# Editing a nanobody against a Thiothrix invasion associated locus B protein

The target is an invasion associated locus B family protein from Thiothrix. Its site is a face of strands and loops, with a nonpolar patch around valine, leucine and alanine residues and charged and polar groups at the edges.

Target sequence: MGFPYLKLVQAGLFSLLVLSLNTQAAGNIQGKRFQDWGGNCQATQQGQHCYLEQVLHDGEQKVMISVIGYLPGQKVPSMAFELPPNIHLPAGFTLSMNERPVTRFKGKCSVQRCTASFQLTTPLVQQFQKGQAATLSYLSTPNQRPVSLPLSLMGITAGLRALK

Starting nanobody: QVQLQESGGGLVQSGGSLRLSCAASRNDFDISAMGWYRQAPGNQRELVASIDIEGDTDYVDSVKGRFTISRDIAENTVYLQMNSLNPEDTAVYYCKGIEFEIRTFEFYWGKGTQVTVSS

This is the structural model for those sequences.
């Protein structure tokens, strides 16, 4: 009786451990670092949504939050920015690498913030993975020089791999 | 609030063609992904076709070779060319859009357009 009961107890413990391992095998990147990018996840009605995040500060003030991740059912990633509210939207947004535009896109503003997003093509993903930095540009005032904000691409290859 | 509007539905004879279009009410920001779904009476809404920014498409098996999805990204508009229609294609066709927000996403649905294929 001891050997069969011991097997049942061990099987029960192994079953609990297997259930725990199965839960942890969901590929959660929450709190992981990929050089200048951090992994974050949140639950949605469509399941867990994970993304990479980078925050740019000027002193104590956040000036840009940058996010890259995959939308449900999409093979290529999307990138989004959260910015202060005073932006001249008709001029749009430009992302540049090596002083050359790589994409232009649109955004929207509320009284609290502006956001802008675009979907990356496969060639642009590959360009990001080979690069170290990009620059986001937009106008606050129509007749002024553009605001230019740095974006680090350091760690984006490992981060994007971990999202998949 | 973004609204999607479908057009191009109607009554057509078996073997005929229709072209559906779906436009967003606003094009001052980017909708990341768009696609077509359909719902016949008594059935669940099903994916028909989707397209990404690179033009990569996905189709349900029953429409492959007959339907073609295309997209005008600058105008937030998607099209569905439907050829060789048969009565089993009769359904309300819905456009769907997905917008990437910071740390989340939003879904947008059109109100639907009826497609009726008679024998």

All structures and outcomes here come from computer models, not measurements. Each trial edits the template, meaning the best design so far. Edited residues are the nanobody's, and the residues they contact are the target's. Numbering runs sequentially along each chain, without an antibody scheme.

## Trial 1: glutamate in place of Asp30, aspartate in place of Glu54

Asp30 in CDR1 grazes the target's Phe105, Lys106 and Ser117, while Glu54 in CDR2 lies against Thr121 and hydrogen-bonds to Thr122. Predicted affinity rises, and this becomes the template. The longer Glu30 reaches Phe118, and the shorter Asp54 keeps the threonine contacts. Either edit could be responsible.

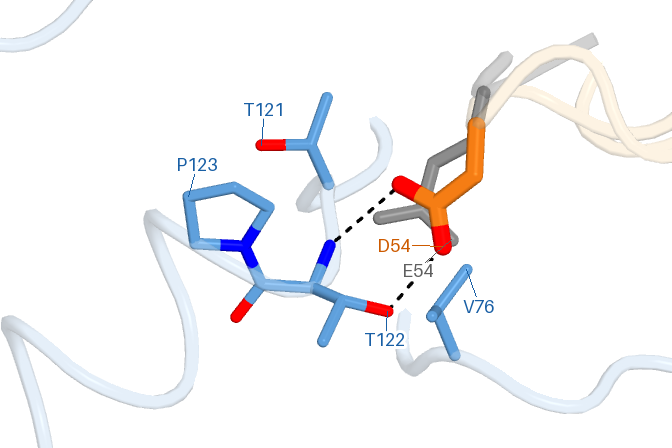
Aspartate in place of Glu54 near Thr121 and Thr122, with the old side chain gray, the new one orange and target residues blue. In every panel, a dashed line is a polar contact in that particular model; the description keeps to bonds found in a majority of the models.

## Trial 2: phenylalanine in place of Arg103

Arg103 in CDR3 rests on Tyr51 and Ile65 and forms a salt bridge with the target's Glu53. Predicted affinity falls sharply, and no reliable pose emerges. Losing the charge pair may contribute, at least on this template.

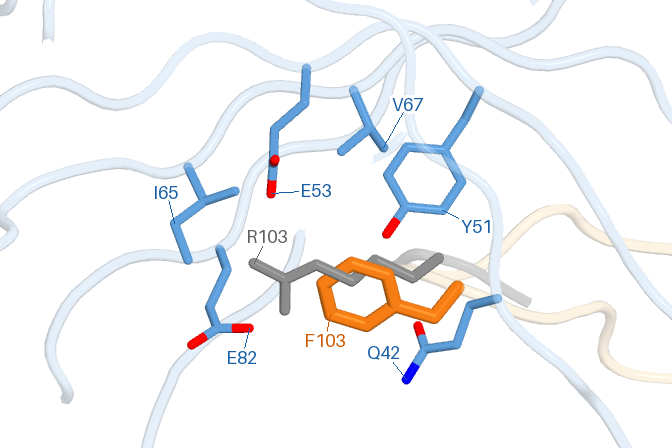
Phenylalanine in place of Arg103, near Tyr51, Glu53 and Ile65.

## Trial 3: serine in place of Ile102

Ile102 in CDR3 covers Val67, Ala80, Phe81 and Glu82. The edit is predicted to be very damaging, leaving the placement uncertain. Small, polar serine probably cannot cover this largely nonpolar surface.

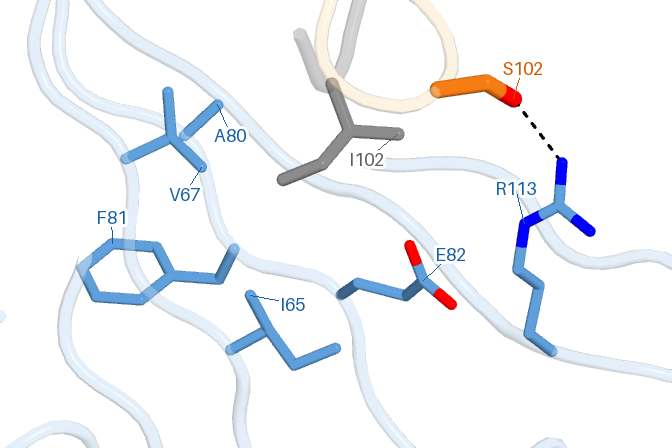
Serine in place of Ile102, near Val67, Ala80 and Phe81.

## Trial 4: glycine in place of Asp52

Asp52 in CDR2 only brushes Lys75. Predicted affinity decreases steeply, with no dependable pose. So slight a contact does not explain this, though glycine might loosen the loop.

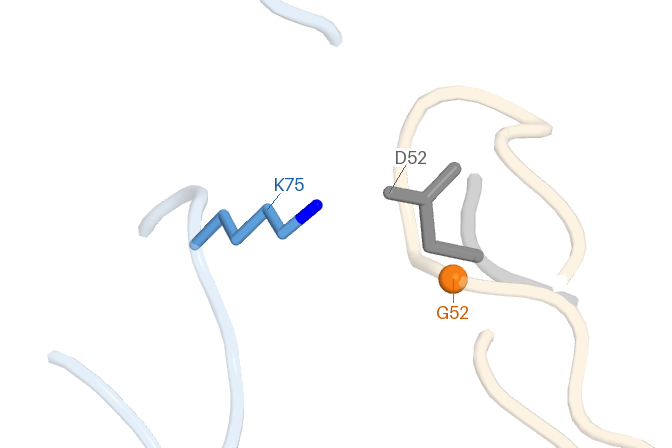
Glycine in place of Asp52 near Lys75, with the variant overlaid on the earlier pose.

## Trial 5: asparagine in place of Glu101

Glu101 in CDR3 forms a salt bridge with Lys108. A large fall in predicted affinity follows, and the model cannot place the nanobody confidently. Shorter, neutral asparagine presumably fails to replace the charge pair.

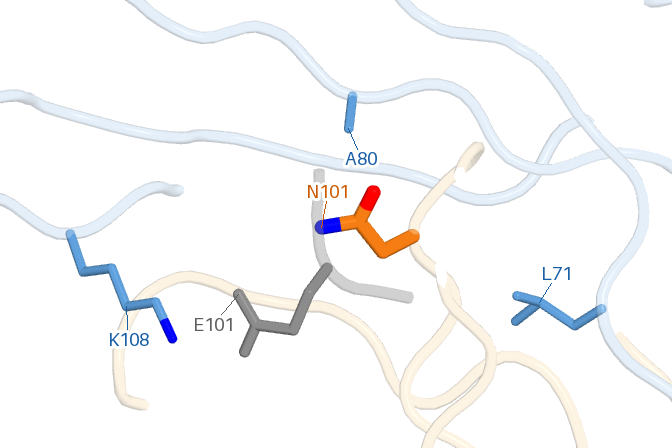
Asparagine in place of Glu101 near Lys108, with the variant overlaid on the earlier pose.

## Trial 6: arginine in place of Ser32, leucine in place of Phe105

Ser32 in CDR1 touches Gln119, and Phe105 in CDR3 lies across Gln46, His49, Leu71 and Pro72. Together the edits are predicted to be severely damaging, and no trustworthy pose results. Arginine may crowd the interface, or leucine may cover less than the ring.

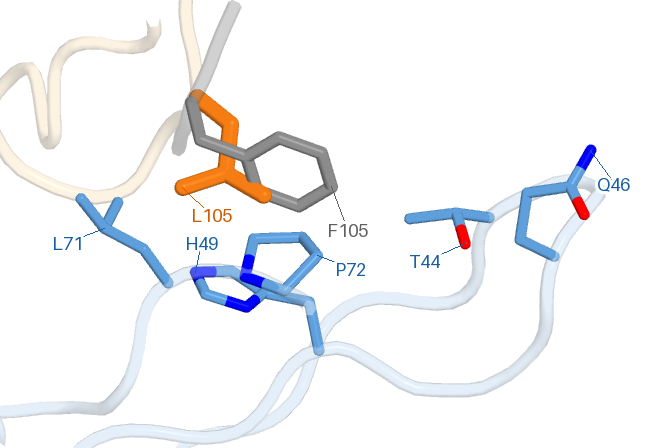
Leucine in place of Phe105, near His49, Leu71 and Pro72.

## Trial 7: tyrosine in place of Glu30, phenylalanine in place of Arg103

Glu30 contacts Phe118, and Arg103 contacts Tyr51, Ile65 and Glu53. Predicted affinity decreases. Tyr30 meets Lys106 and hydrogen-bonds to the Gly107 backbone, while Phe103 keeps only Tyr51. The loss is milder than with Phe103 alone, so tyrosine may partly compensate.

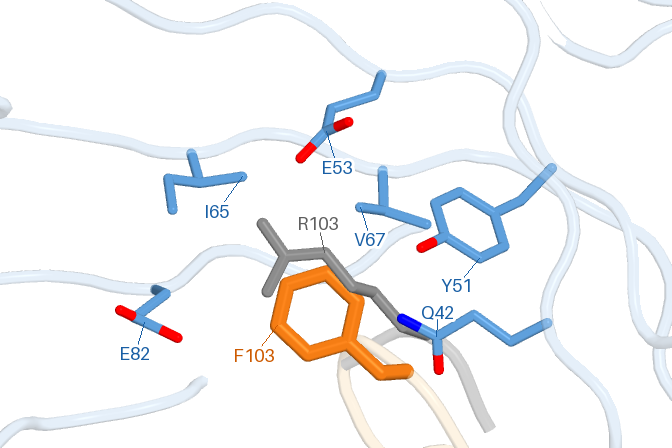
Phenylalanine in place of Arg103, beside Tyr51, Glu53 and Ile65.

## Trial 8: serine in place of Arg103

The template's Arg103 pairs with Glu53 and leans on Tyr51 and Ile65. Predicted affinity falls a long way, and the pose is unresolved. Serine offers neither charge nor much packing surface, a plausible double loss.

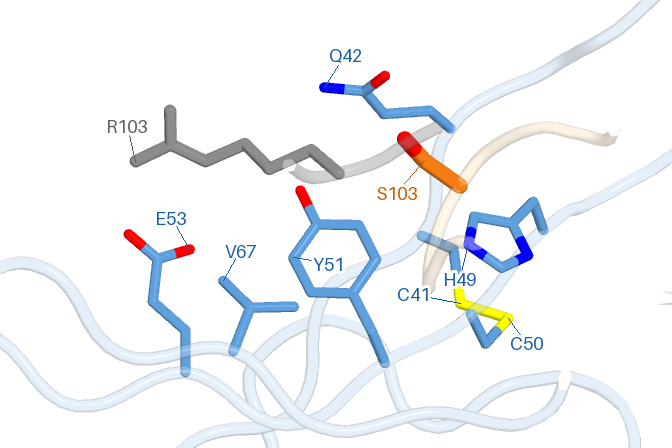
Serine in place of Arg103 near Tyr51 and Glu53, with the variant overlaid on the earlier pose.

## Trial 9: threonine in place of Ile53

The nanobody's Ile53, in CDR2, sits against Gln119 and Thr121. This edit is predicted to be highly damaging. Thr53 keeps Gln119 and hydrogen-bonds to the Leu120 backbone but loses Thr121, while the nanobody's Phe29 gains Lys108. The new contacts apparently cannot make up for isoleucine's nonpolar bulk.

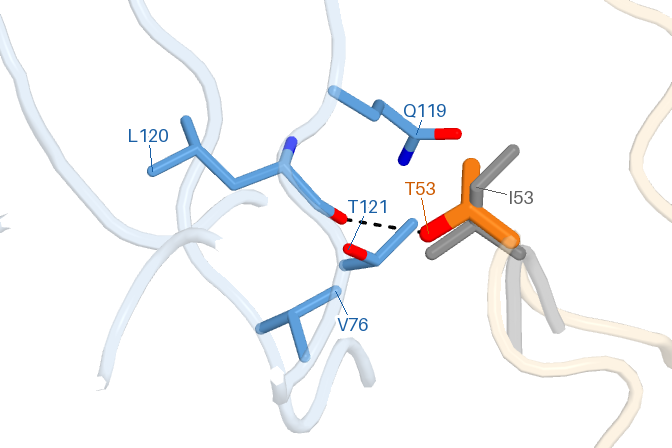
Threonine in place of Ile53, near Gln119, Leu120 and Thr121.

## Trial 10: leucine in place of Phe100

Phe100 in CDR3 spans Val67, Leu71, Ser78, Met79 and Ala80. Leucine is predicted to be tolerated, with no clear gain, so the template stays. It retains Leu71, Ser78 and Ala80, suggesting that this patch does not require an aromatic ring.

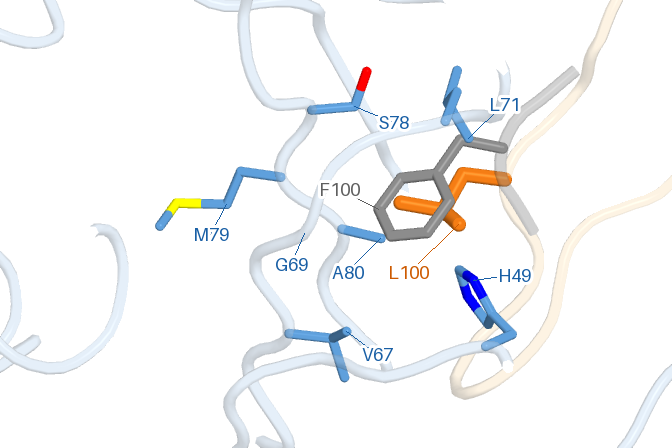
Leucine in place of Phe100, near Leu71, Ser78 and Ala80.

## Trial 11: arginine in place of Asp54, isoleucine in place of Phe100

Asp54 hydrogen-bonds to Thr122, and Phe100 covers the patch around Leu71. Predicted affinity decreases greatly, without a credible pose. Charge reversal may disrupt the threonine contacts, or isoleucine's branch near the backbone may fit poorly; the trial cannot separate them.

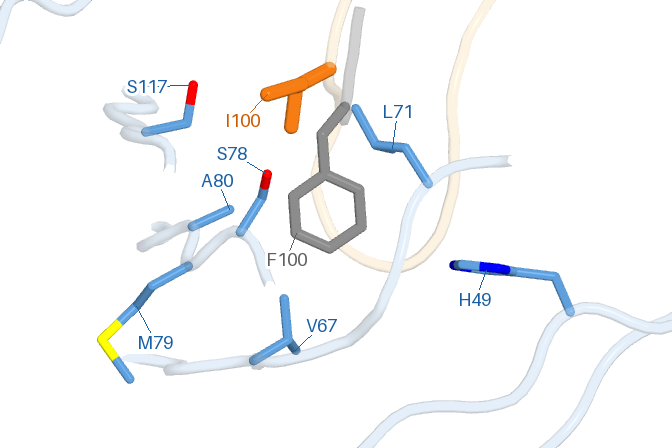
Isoleucine in place of Phe100, near Val67, Leu71 and Ala80.

## Trial 12: methionine in place of Phe100

Phe100 again starts against Val67, Leu71, Ser78, Met79 and Ala80. Methionine is predicted to be advantageous and is carried forward. It keeps all these partners, and its backbone hydrogen-bonds to Ser117. Its flexible, unbranched chain probably follows the surface more closely.

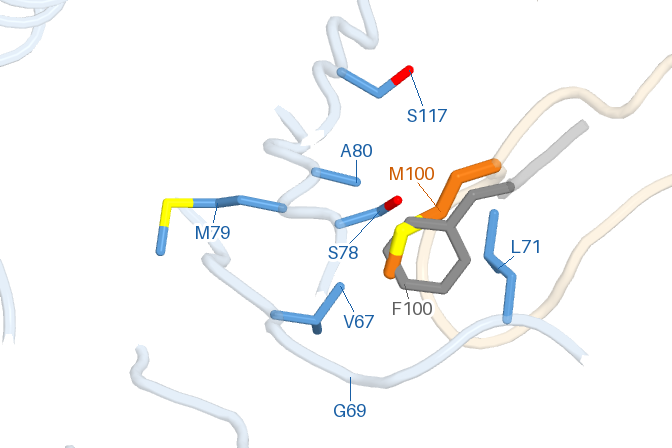
Methionine in place of Phe100, near Val67, Leu71, Ala80 and Ser117.

## Trial 13: phenylalanine in place of Arg103

With Met100 now present, Arg103 still contacts Tyr51, Ile65 and Glu53. Predicted affinity holds about level, and the template keeps arginine. Phe103 lies against Tyr51, Ile65 and Val67, perhaps offsetting the lost salt bridge. The contrast with trial 2 suggests that this exchange depends on the residue at position 100.

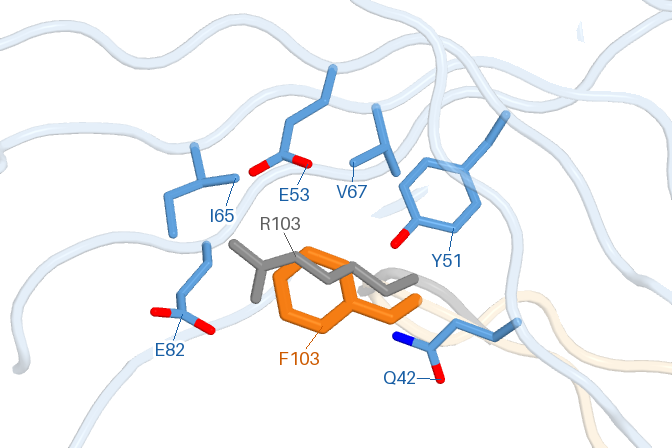
Phenylalanine in place of Arg103, near Tyr51, Ile65 and Val67.

## Trial 14: proline in place of Ile102, isoleucine in place of Phe105

Ile102 touches Ile65, Val67 and Ala80 through Glu82, while the nanobody's Phe105 touches Gln46, His49, Leu71 and Pro72. Predicted affinity falls heavily. Pro102 gains Thr115 but loses Ile65 and Val67, and Ile105 loses Gln46. The nanobody's Glu101 gains a hydrogen bond to Thr115, while Met100 leaves Met79. Reduced nonpolar coverage or a reshaped loop may be responsible, and neither edit is isolated.

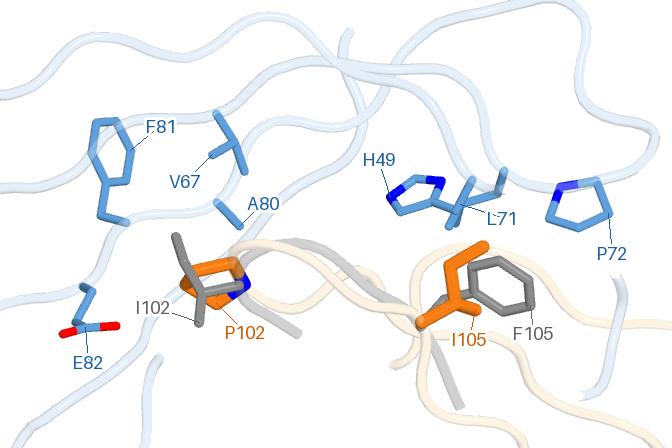
Proline in place of Ile102 and isoleucine in place of Phe105, near Val67, Leu71 and Ala80.

## Trial 15: asparagine in place of Ser32

Ser32 has no consistent target contact in this template. Predicted affinity increases, and the variant becomes the template. Asn32 reaches Leu71 and Phe118 and hydrogen-bonds to Ser117, although the nanobody's Arg103 loses Ile65. The longer polar side chain seems to bridge a gap.

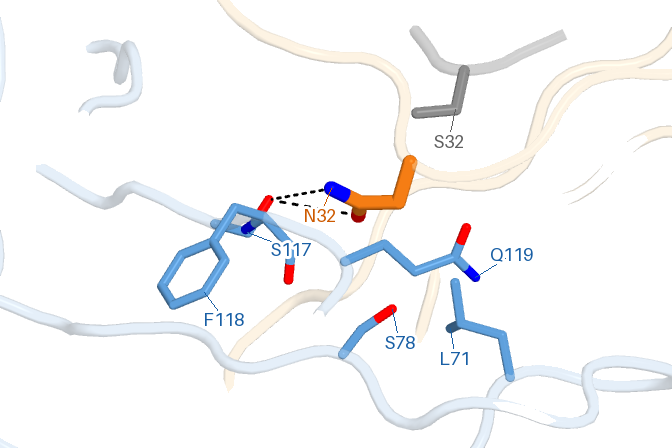
Asparagine in place of Ser32, near Leu71, Ser117 and Phe118.

## Trial 16: valine in place of Asp28

Asp28 in CDR1 skims Lys106 and Gly107. Valine is predicted to be strongly damaging. It makes no lasting contact, and its neighbors change: Asn27 loses its backbone hydrogen bond to Lys106, Phe29 loses Gly107 and Asn32 loses Leu71, while Glu30 gains a backbone hydrogen bond with Gln119. Aspartate may therefore help hold CDR1 in shape.

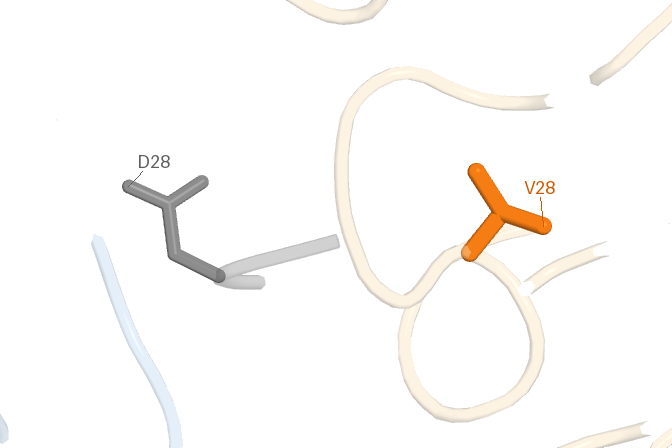
Valine in place of Asp28, with the old binder overlaid on the new pose and no target residue near enough to draw.

## Trial 17: tryptophan in place of Phe105

The nanobody's Phe105 rests on His49, Leu71 and Pro72. Predicted affinity falls. Tryptophan keeps those partners and adds Thr44 and Gln46, so the contacts do not explain the loss; the larger ring may fit less comfortably.

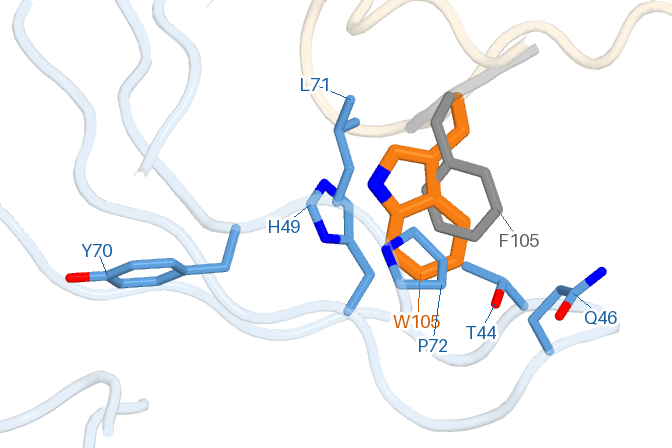
Tryptophan in place of Phe105, near Thr44, Gln46, His49 and Pro72.

## Trial 18: leucine in place of Asp54

Asp54 lies against Thr121 and Thr122, hydrogen-bonding to the latter's side chain and backbone. There is a large decrease in predicted affinity. Leu54 touches Gln119 and Thr121 but cannot form those bonds, the likely cause. Elsewhere, Arg103 and Phe105 gain packing, while the nanobody's Phe29, Asn32 and Ala33 lose contacts.

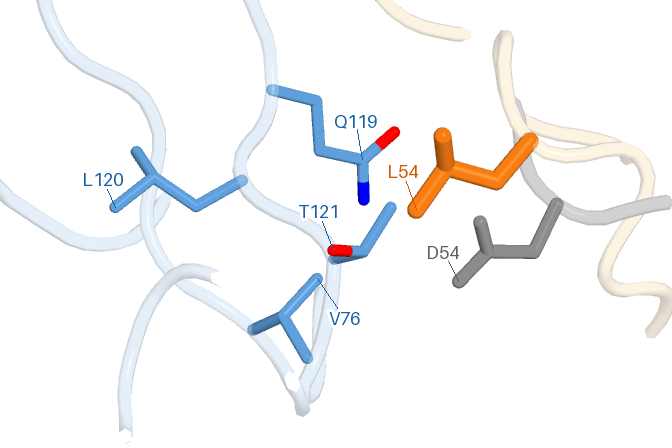
Leucine in place of Asp54 near Gln119 and Thr121, with the old binder overlaid on the new pose.

## What this target wants

The best design comes from trial 15 and carries Glu30, Asn32, Asp54 and Met100. Its predicted affinity is far above the starting design's, and its interface is modelled with confidence.

Final nanobody: QVQLQESGGGLVQSGGSLRLSCAASRNDFEINAMGWYRQAPGNQRELVASIDIDGDTDYVDSVKGRFTISRDIAENTVYLQMNSLNPEDTAVYYCKGIEMEIRTFEFYWGKGTQVTVSS

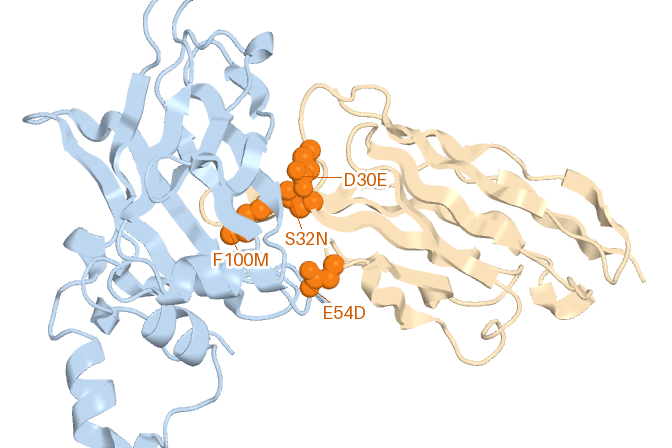
The final complex, with the target pale blue, the nanobody pale orange and side chains that differ from the start as orange spheres.

In CDR3, the predictions favor flexible, nonpolar methionine at 100 over the target's Val67, Leu71 and Ala80, with isoleucine beside it at 102 and phenylalanine at 105 against His49 and Pro72. They favor an acid at 101 facing Lys108, which the nanobody's untested Glu99 also engages. Position 103 suits a large side chain against Tyr51: arginine pairing with Glu53, or phenylalanine when Met100 is present.

In CDR1 and CDR2, they favor asparagine at 32 for the target's Ser117, isoleucine at 53 against Gln119 and Thr121, and an acid at 54 to hydrogen-bond with Thr122. Glu30 accompanies a gain but is never tested alone.

The predictions argue against serine at 102 or 103, threonine at 53, leucine at 54, asparagine at 101 and tryptophan at 105. They also favor leaving the nanobody's Asp28 and Asp52 in place, although both hardly touch the target.